The target is a bacterial copper ion binding protein.

Target sequence: MFKLNIEGMSCQHCVNTVTKILESMGNLKNIKVSLEDKAAYFEADKGGDFELIKAKVEEKGYKVTGWEEK

Starting binder sequence: SPKEELREAINEFFDKLDEDLESVMPDGDKNEVFGIIESILLKFDSADDLVKALDKKIKDKYKKKTVEEVLKVVKKNYEEFLREYRIRVLN

Folding the sequences together gives this model.
């Protein structure tokens, strides 16, 4: 499981936006975005394309500060 | 269920507001404003009262012209939200 740290999510609409981005990747499973944790969680069979994910999330005005495998 | 209809109406409100504010402010500023609106969205039953409260919270954060445009867009979208809320959630 991967954790993606995200700054700038302020409401449920922000969570929905990030969720849609992660769903659009097509290879991520069990996606959960947490406003409280300031993070997104997901599974990827071969790891995630974190640079592409970061780029798409940051296009919407958030900041990806890092990621880690949990 | 009324709970699911409310959630859907709120999602539709913010989706449309996001679109309508695209030419008004950059995404980072929009995201900040969405957080403020969410905190007060269900506290009012009139668009004028919501906009007055929003003005108080954002007037010192952005240029006067930007604030005026945001309030105008929010008022229009909140009027639609209240109409949808009455139809889908209360009736």
């Amino acid at each position: 499981m991967f954790k993606l740290n995200i700054e700038g999510m302020s409401c449920q609409h922000c969570v929905n936006t990030v969720t849609k981005i992660l769903e659009s990747m097509g290879n991520l499973k069990n996606i959960k975005v947490s406003l409280e944790d300031k993070a997104a969680y997901f599974e990827a069979d071969k790891g995630g394309d974190f640079e592409l994910i970061k780029a798409k999330v940051e296009e919407k005005g958030y900041k990806v500060t890092g990621w880690e495998e949990k | 269920s009324p709970k699911e209809e409310l959630r859907e109406a709120i999602n539709e409100f913010f989706d449309k507001l996001d679109e309508d504010l695209e030419s008004v402010m950059p995404d980072g500023d929009k995201n900040e404003v969405f957080g403020i609106i969410e905190s007060i969205l269900l506290k009012f039953d009139s668009a004028d009262d919501l906009v007055k409260a929003l003005d108080k919270k954002i007037k010192d954060k952005y240029k006067k012209k930007t604030v005026e445009e945001v309030l105008k867009v929010v008022k229009k979208n909140y009027e639609e939200f209240l109409r949808e809320y009455r139809i889908r959630v209360l009736n």

All structures and binding outcomes here are computed predictions, not measurements.

## Mutant 1: D18Y

Q: In the starting design, our first parent, binder D18 in helix 1 hydrogen-bonds to and packs against target H13. Is D18Y predicted to help or harm binding?

A: It harms predicted binding greatly, leaving no reliable pose. Tyrosine probably cannot reproduce the short carboxylate's bond to the histidine.

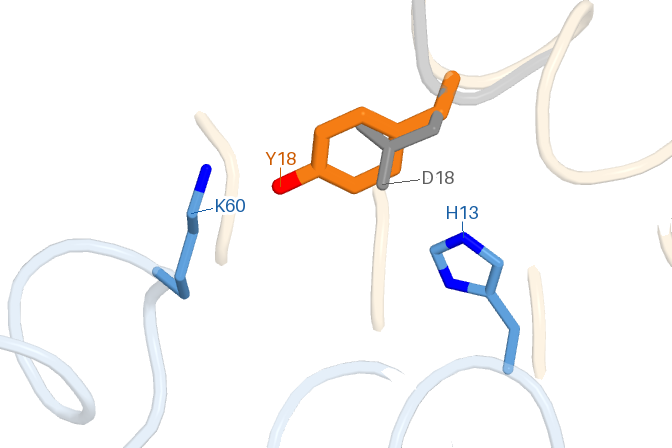
D18Y near target H13 and K60, with the old side chain gray, the new one orange and target residues blue. Dashes in these pictures mark polar contacts in a single prediction; the text counts only contacts that most of the models share.

## Mutant 2: G28A+Y85V

Q: Binder G28 in helix 2 grazes target G61, while Y85 in helix 4 makes no lasting target contact. Is G28A+Y85V expected to bind less well than the parent?

A: No, better binding is expected, and this becomes the parent. Contacts at both positions are unchanged. Alanine may steady the helix, but neither edit can be credited alone.

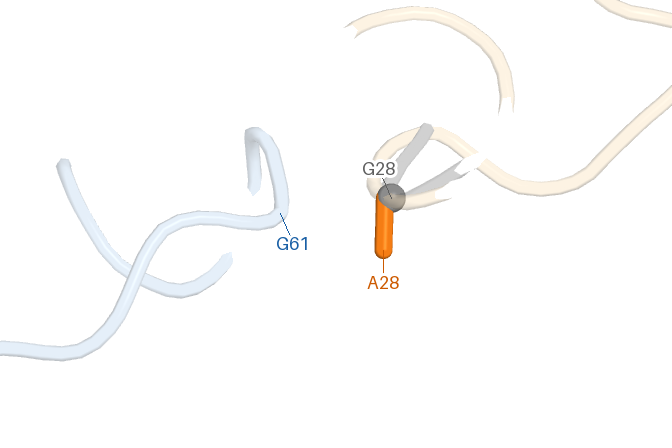
G28A beside target G61.

## Mutant 3: F34T

Q: Binder F34 in helix 2 rests against target H13. Does F34T strengthen predicted binding?

A: No, predicted binding weakens sharply, and no convincing complex forms. Threonine likely offers the histidine too little surface to replace a flat ring.

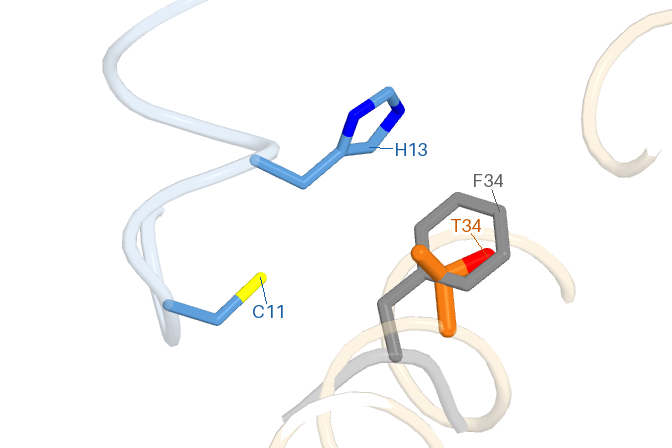
F34T near target C11 and H13.

## Mutant 4: F14H

Q: Binder F14 in helix 1 also packs against target H13. Is F14H predicted to gain or lose affinity?

A: It is predicted to lose a great deal, and its placement becomes uncertain. Histidine keeps a ring, but one probably too polar for this spot.

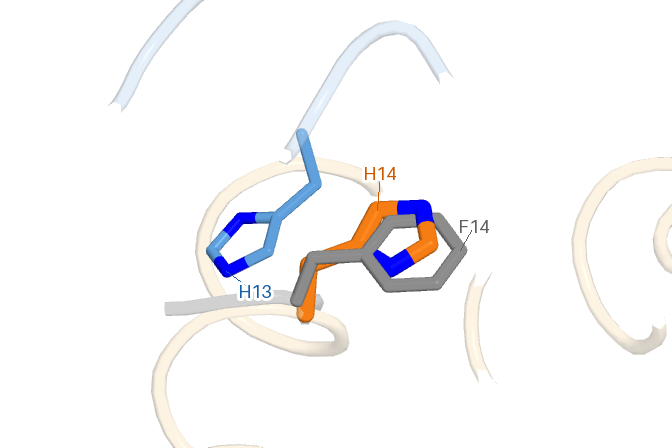
F14H beside target H13.

## Mutant 5: D15Y+G35L

Q: Binder D15 in helix 1 forms a salt bridge with target K20, and the backbone of G35 in helix 2 hydrogen-bonds to target S10. Should D15Y+G35L help or harm modelled binding?

A: The prediction is severe harm, with no dependable pose. Tyrosine removes a charge pairing and leucine may crowd a close backbone approach; either could be responsible.

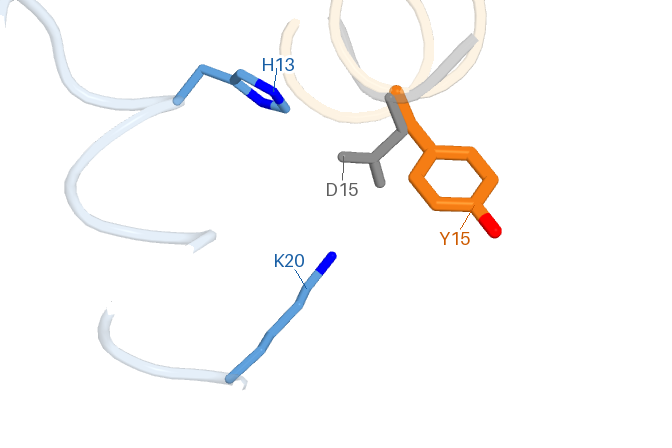
D15Y near target H13 and K20, with the mutant overlaid on the parent's pose.

## Mutant 6: A28V+E38L

Q: In helix 2, binder A28 brushes target G61, while E38 packs against target C11 and hydrogen-bonds to the backbone of Q12. Is weaker binding predicted for A28V+E38L?

A: Yes, far weaker binding is predicted, without a settled pose. Leucine cannot make glutamate's hydrogen bond and valine suits helices less than alanine, but their effects are not separated.

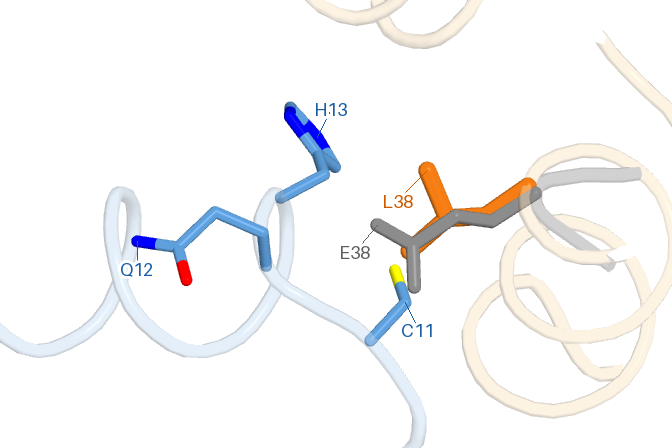
E38L near target C11, Q12 and H13, with the mutant overlaid on the parent's pose.

## Mutant 7: N31W

Q: Binder N31 in helix 2 packs against target C14 and Y62, and hydrogen-bonds to Y62 and the K60 backbone. Its own backbone bonds to target S10. Does N31W bring stronger modelled binding?

A: No, modelled binding falls steeply, and no trustworthy pose remains. Tryptophan is probably too bulky for this closely fitted polar site.

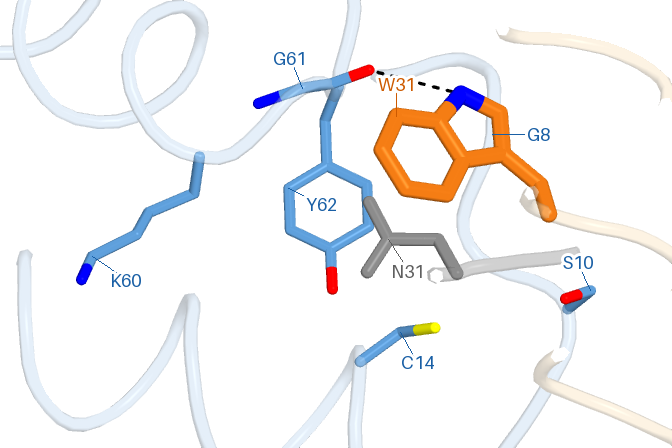
N31W among target S10, C14, K60 and Y62.

## Mutant 8: N31Q

Q: N31Q keeps the binder's amide, which bonds to target K60 and Y62, but lengthens the side chain by one carbon. Is predicted affinity likely to rise or fall?

A: It is predicted to fall heavily, with no clear docking position. The amide apparently has to sit at asparagine's reach.

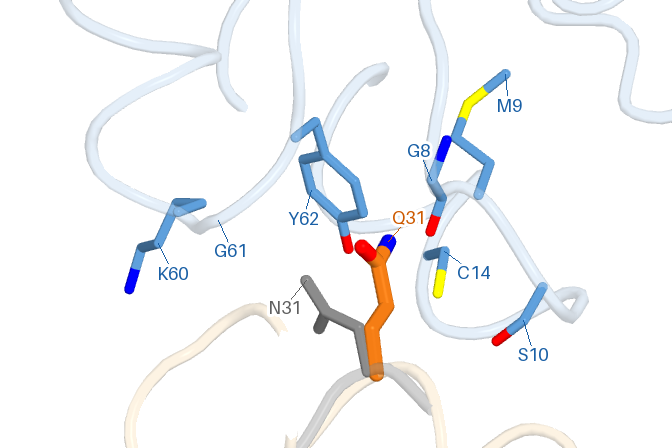
N31Q among target S10, C14, K60 and Y62, overlaid on the parent's pose.

## Mutant 9: N31L

Q: N31L puts a similarly sized hydrophobic side chain where the binder meets target C14, K60 and Y62. Does it help or harm in the prediction?

A: It harms badly, and the complex is no longer reliably predicted. Size alone seems insufficient, since leucine cannot supply the side-chain hydrogen bonds.

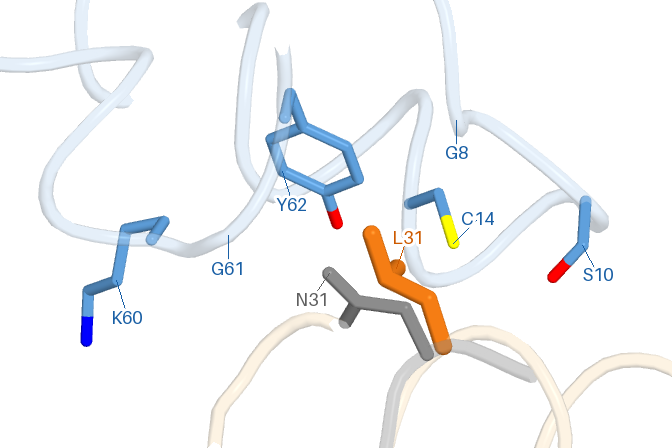
N31L among target S10, C14, K60 and Y62, overlaid on the parent's pose.

## Mutant 10: L17A

Q: Binder L17 in helix 1 has no consistent contact with the target. Is L17A expected to bind less well?

A: Yes, weaker binding is predicted. Alanine also stays clear of the target, so contacts offer no explanation. Leucine may support the binder's own packing.

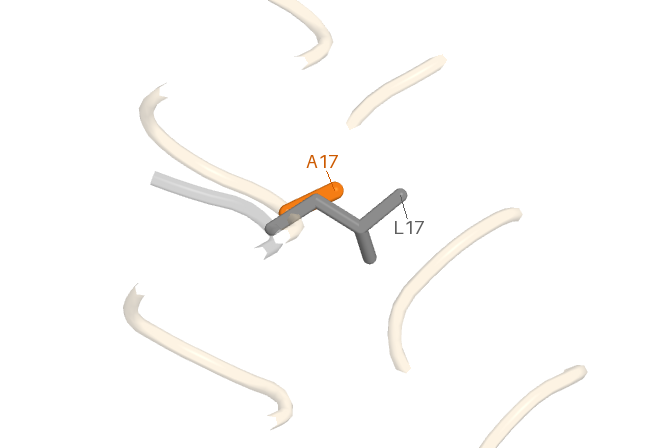
L17A, with no target residue close enough to show.

## Mutant 11: N11D

Q: Binder N11 in helix 1 hydrogen-bonds to target N16. Does N11D strengthen computed binding?

A: Yes, computed binding improves, and this becomes the parent. D11 keeps the bond to N16. A charged carboxylate may accept it more strongly than a neutral amide does.

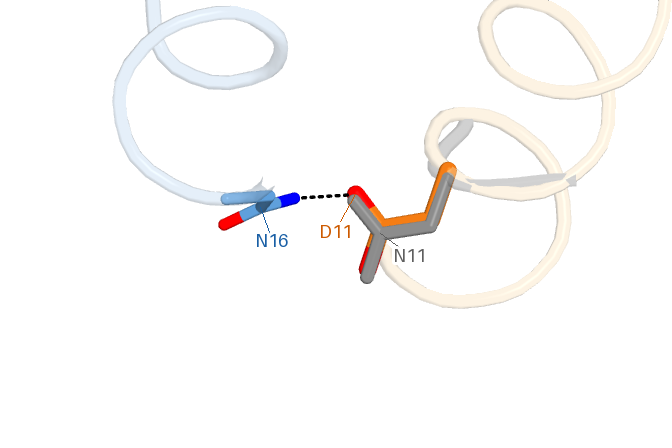
N11D beside target N16.

## Mutant 12: F14Y+D27Q

Q: Binder F14 packs against target H13, and D27 in helix 2 lies against target K60. Is F14Y+D27Q expected to gain or lose affinity?

A: A large loss is predicted, with no credible pose. Added polarity at position 14 would fit the F14H result, though D27Q may contribute too.

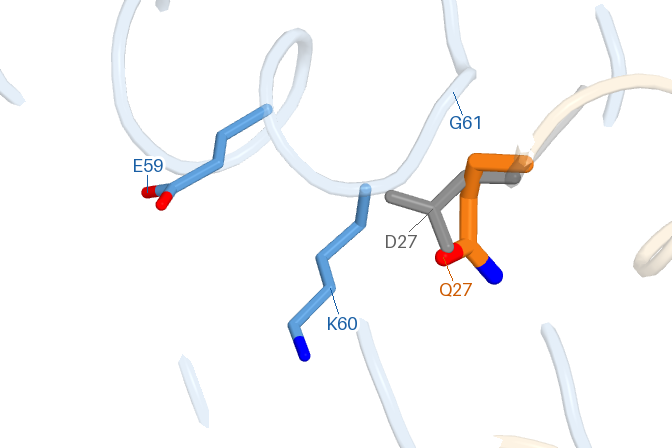
D27Q near target E59, K60 and G61.

## Mutant 13: F34D+E38M

Q: Binder F34 contacts target H13, while E38 meets target C11 and the Q12 backbone. Should F34D+E38M help or harm computed binding?

A: It greatly harms predicted binding, leaving the pose unresolved. The pair removes both a ring and a hydrogen-bonding carboxylate, and either loss might suffice.

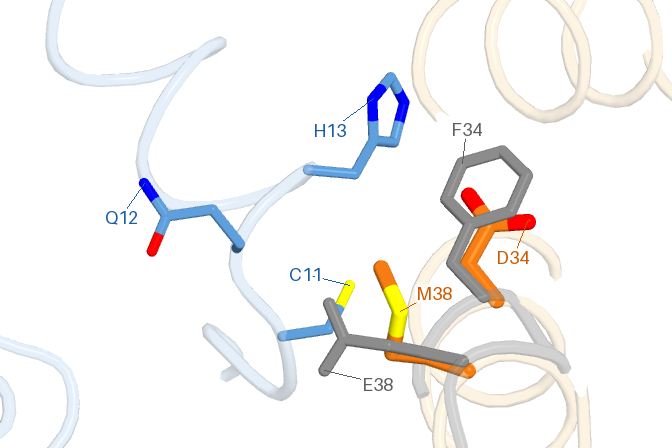
F34D+E38M near target C11, Q12 and H13.

## Mutant 14: Y62F

Q: The binder's own Y62 sits in a loop and makes no persistent target contact. Is weaker binding predicted for Y62F?

A: No, comparable binding is predicted, and the parent stays. F62 makes no steady contact either, so the hydroxyl appears to matter little.

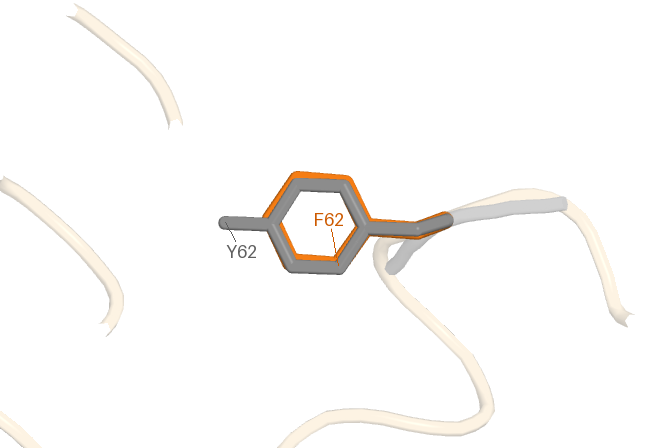
Binder Y62F, with no target residue close enough to show.

## Mutant 15: N31E

Q: Binder N31 hydrogen-bonds to target Y62 and the K60 backbone. Does N31E bring stronger predicted binding?

A: No, predicted binding is much weaker, with no well-defined pose. Glutamate is longer and cannot donate a hydrogen bond to a backbone carbonyl, so it probably mismatches the site.

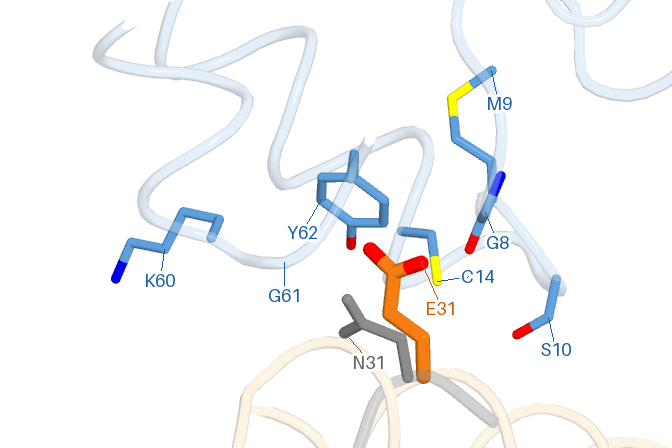
N31E among target S10, C14, K60 and Y62, overlaid on the parent's pose.

## Mutant 16: F34M

Q: F34M swaps the binder ring lying against target H13 for a flexible hydrophobic chain. Is modelled affinity likely to rise or fall?

A: It is predicted to fall sharply. M34 still touches H13, and binder E38 gains packing against target Q12. However, binder N31 loses its contact with target C14 and its bond to target Y62, and binder G35 loses its bond to target S10. The ring may therefore seat helix 2 as a whole.

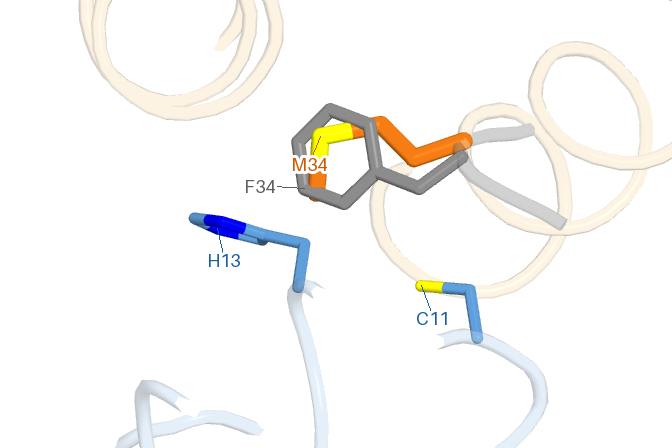
F34M near target C11 and H13.

## Mutant 17: E38Q

Q: Binder E38 packs against target C11 and bonds to the Q12 backbone. Is E38Q expected to help or harm?

A: It harms predicted binding. Q38 keeps both contacts, but the backbone bond from binder G35 to target S10 disappears. The charged group may hold the helix in place better than the amide.

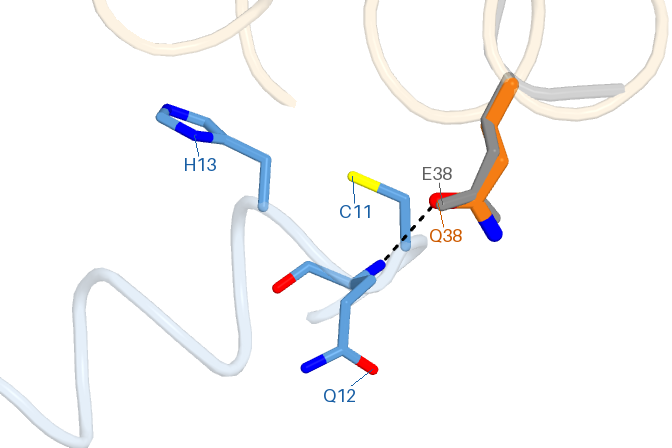
E38Q near target C11, Q12 and H13.

## Mutant 18: D27P

Q: Binder D27 in helix 2 rests against target K60. Is D27P expected to bind less well?

A: No, better binding is expected, and the edit is kept. P27 still packs against K60, so negative charge seems unnecessary here. Proline may stiffen the start of the helix, though the contacts do not establish why it helps.

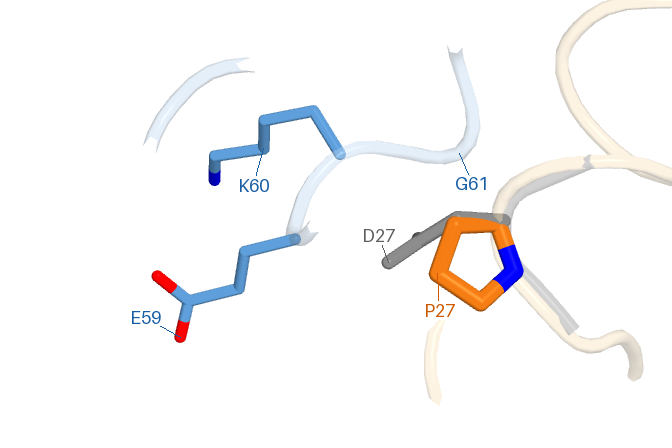
D27P near target E59, K60 and G61.

## The best design

The best design carries N11D+D27P+G28A+Y85V. Its interface is confidently modelled, and it is predicted to bind far better than the starting design.

Final binder sequence: SPKEELREAIDEFFDKLDEDLESVMPPADKNEVFGIIESILLKFDSADDLVKALDKKIKDKYKKKTVEEVLKVVKKNYEEFLREVRIRVLN

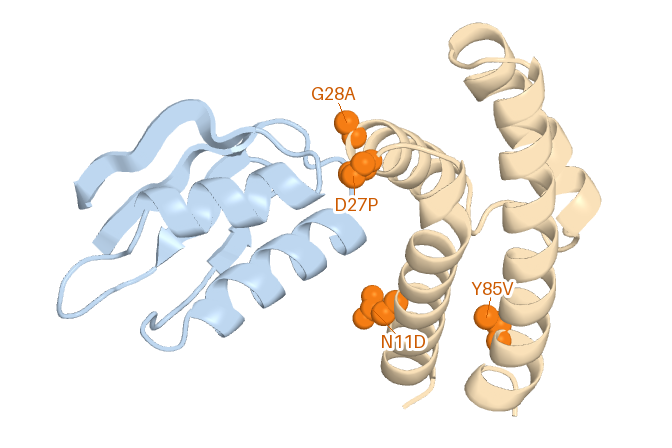
The final complex, with the target pale blue, the binder pale orange and side chains that differ from the start as orange spheres.

## What this target wants

The predictions favor surrounding target H13 with two phenylalanines, binder F14 and F34, and a short hydrogen-bonding aspartate, D18. They favor asparagine at binder position 31, whose short amide links target Y62 and the K60 backbone. Further along helix 2, they favor glutamate at 38 against target C11 and Q12. The best design also retains G35, whose backbone bonds to target S10, although that position was never edited alone.

Predicted gains come from around this core: aspartate at binder position 11 facing target N16, proline at 27 against target K60, and G28A+Y85V as a pair.

The predictions argue against a more polar ring at binder position 14, a bulky ring at 18, or losing the ring at 34. They also disfavor longer or hydrophobic replacements at 31, neutralizing E38, and trimming L17, even though it makes no steady target contact.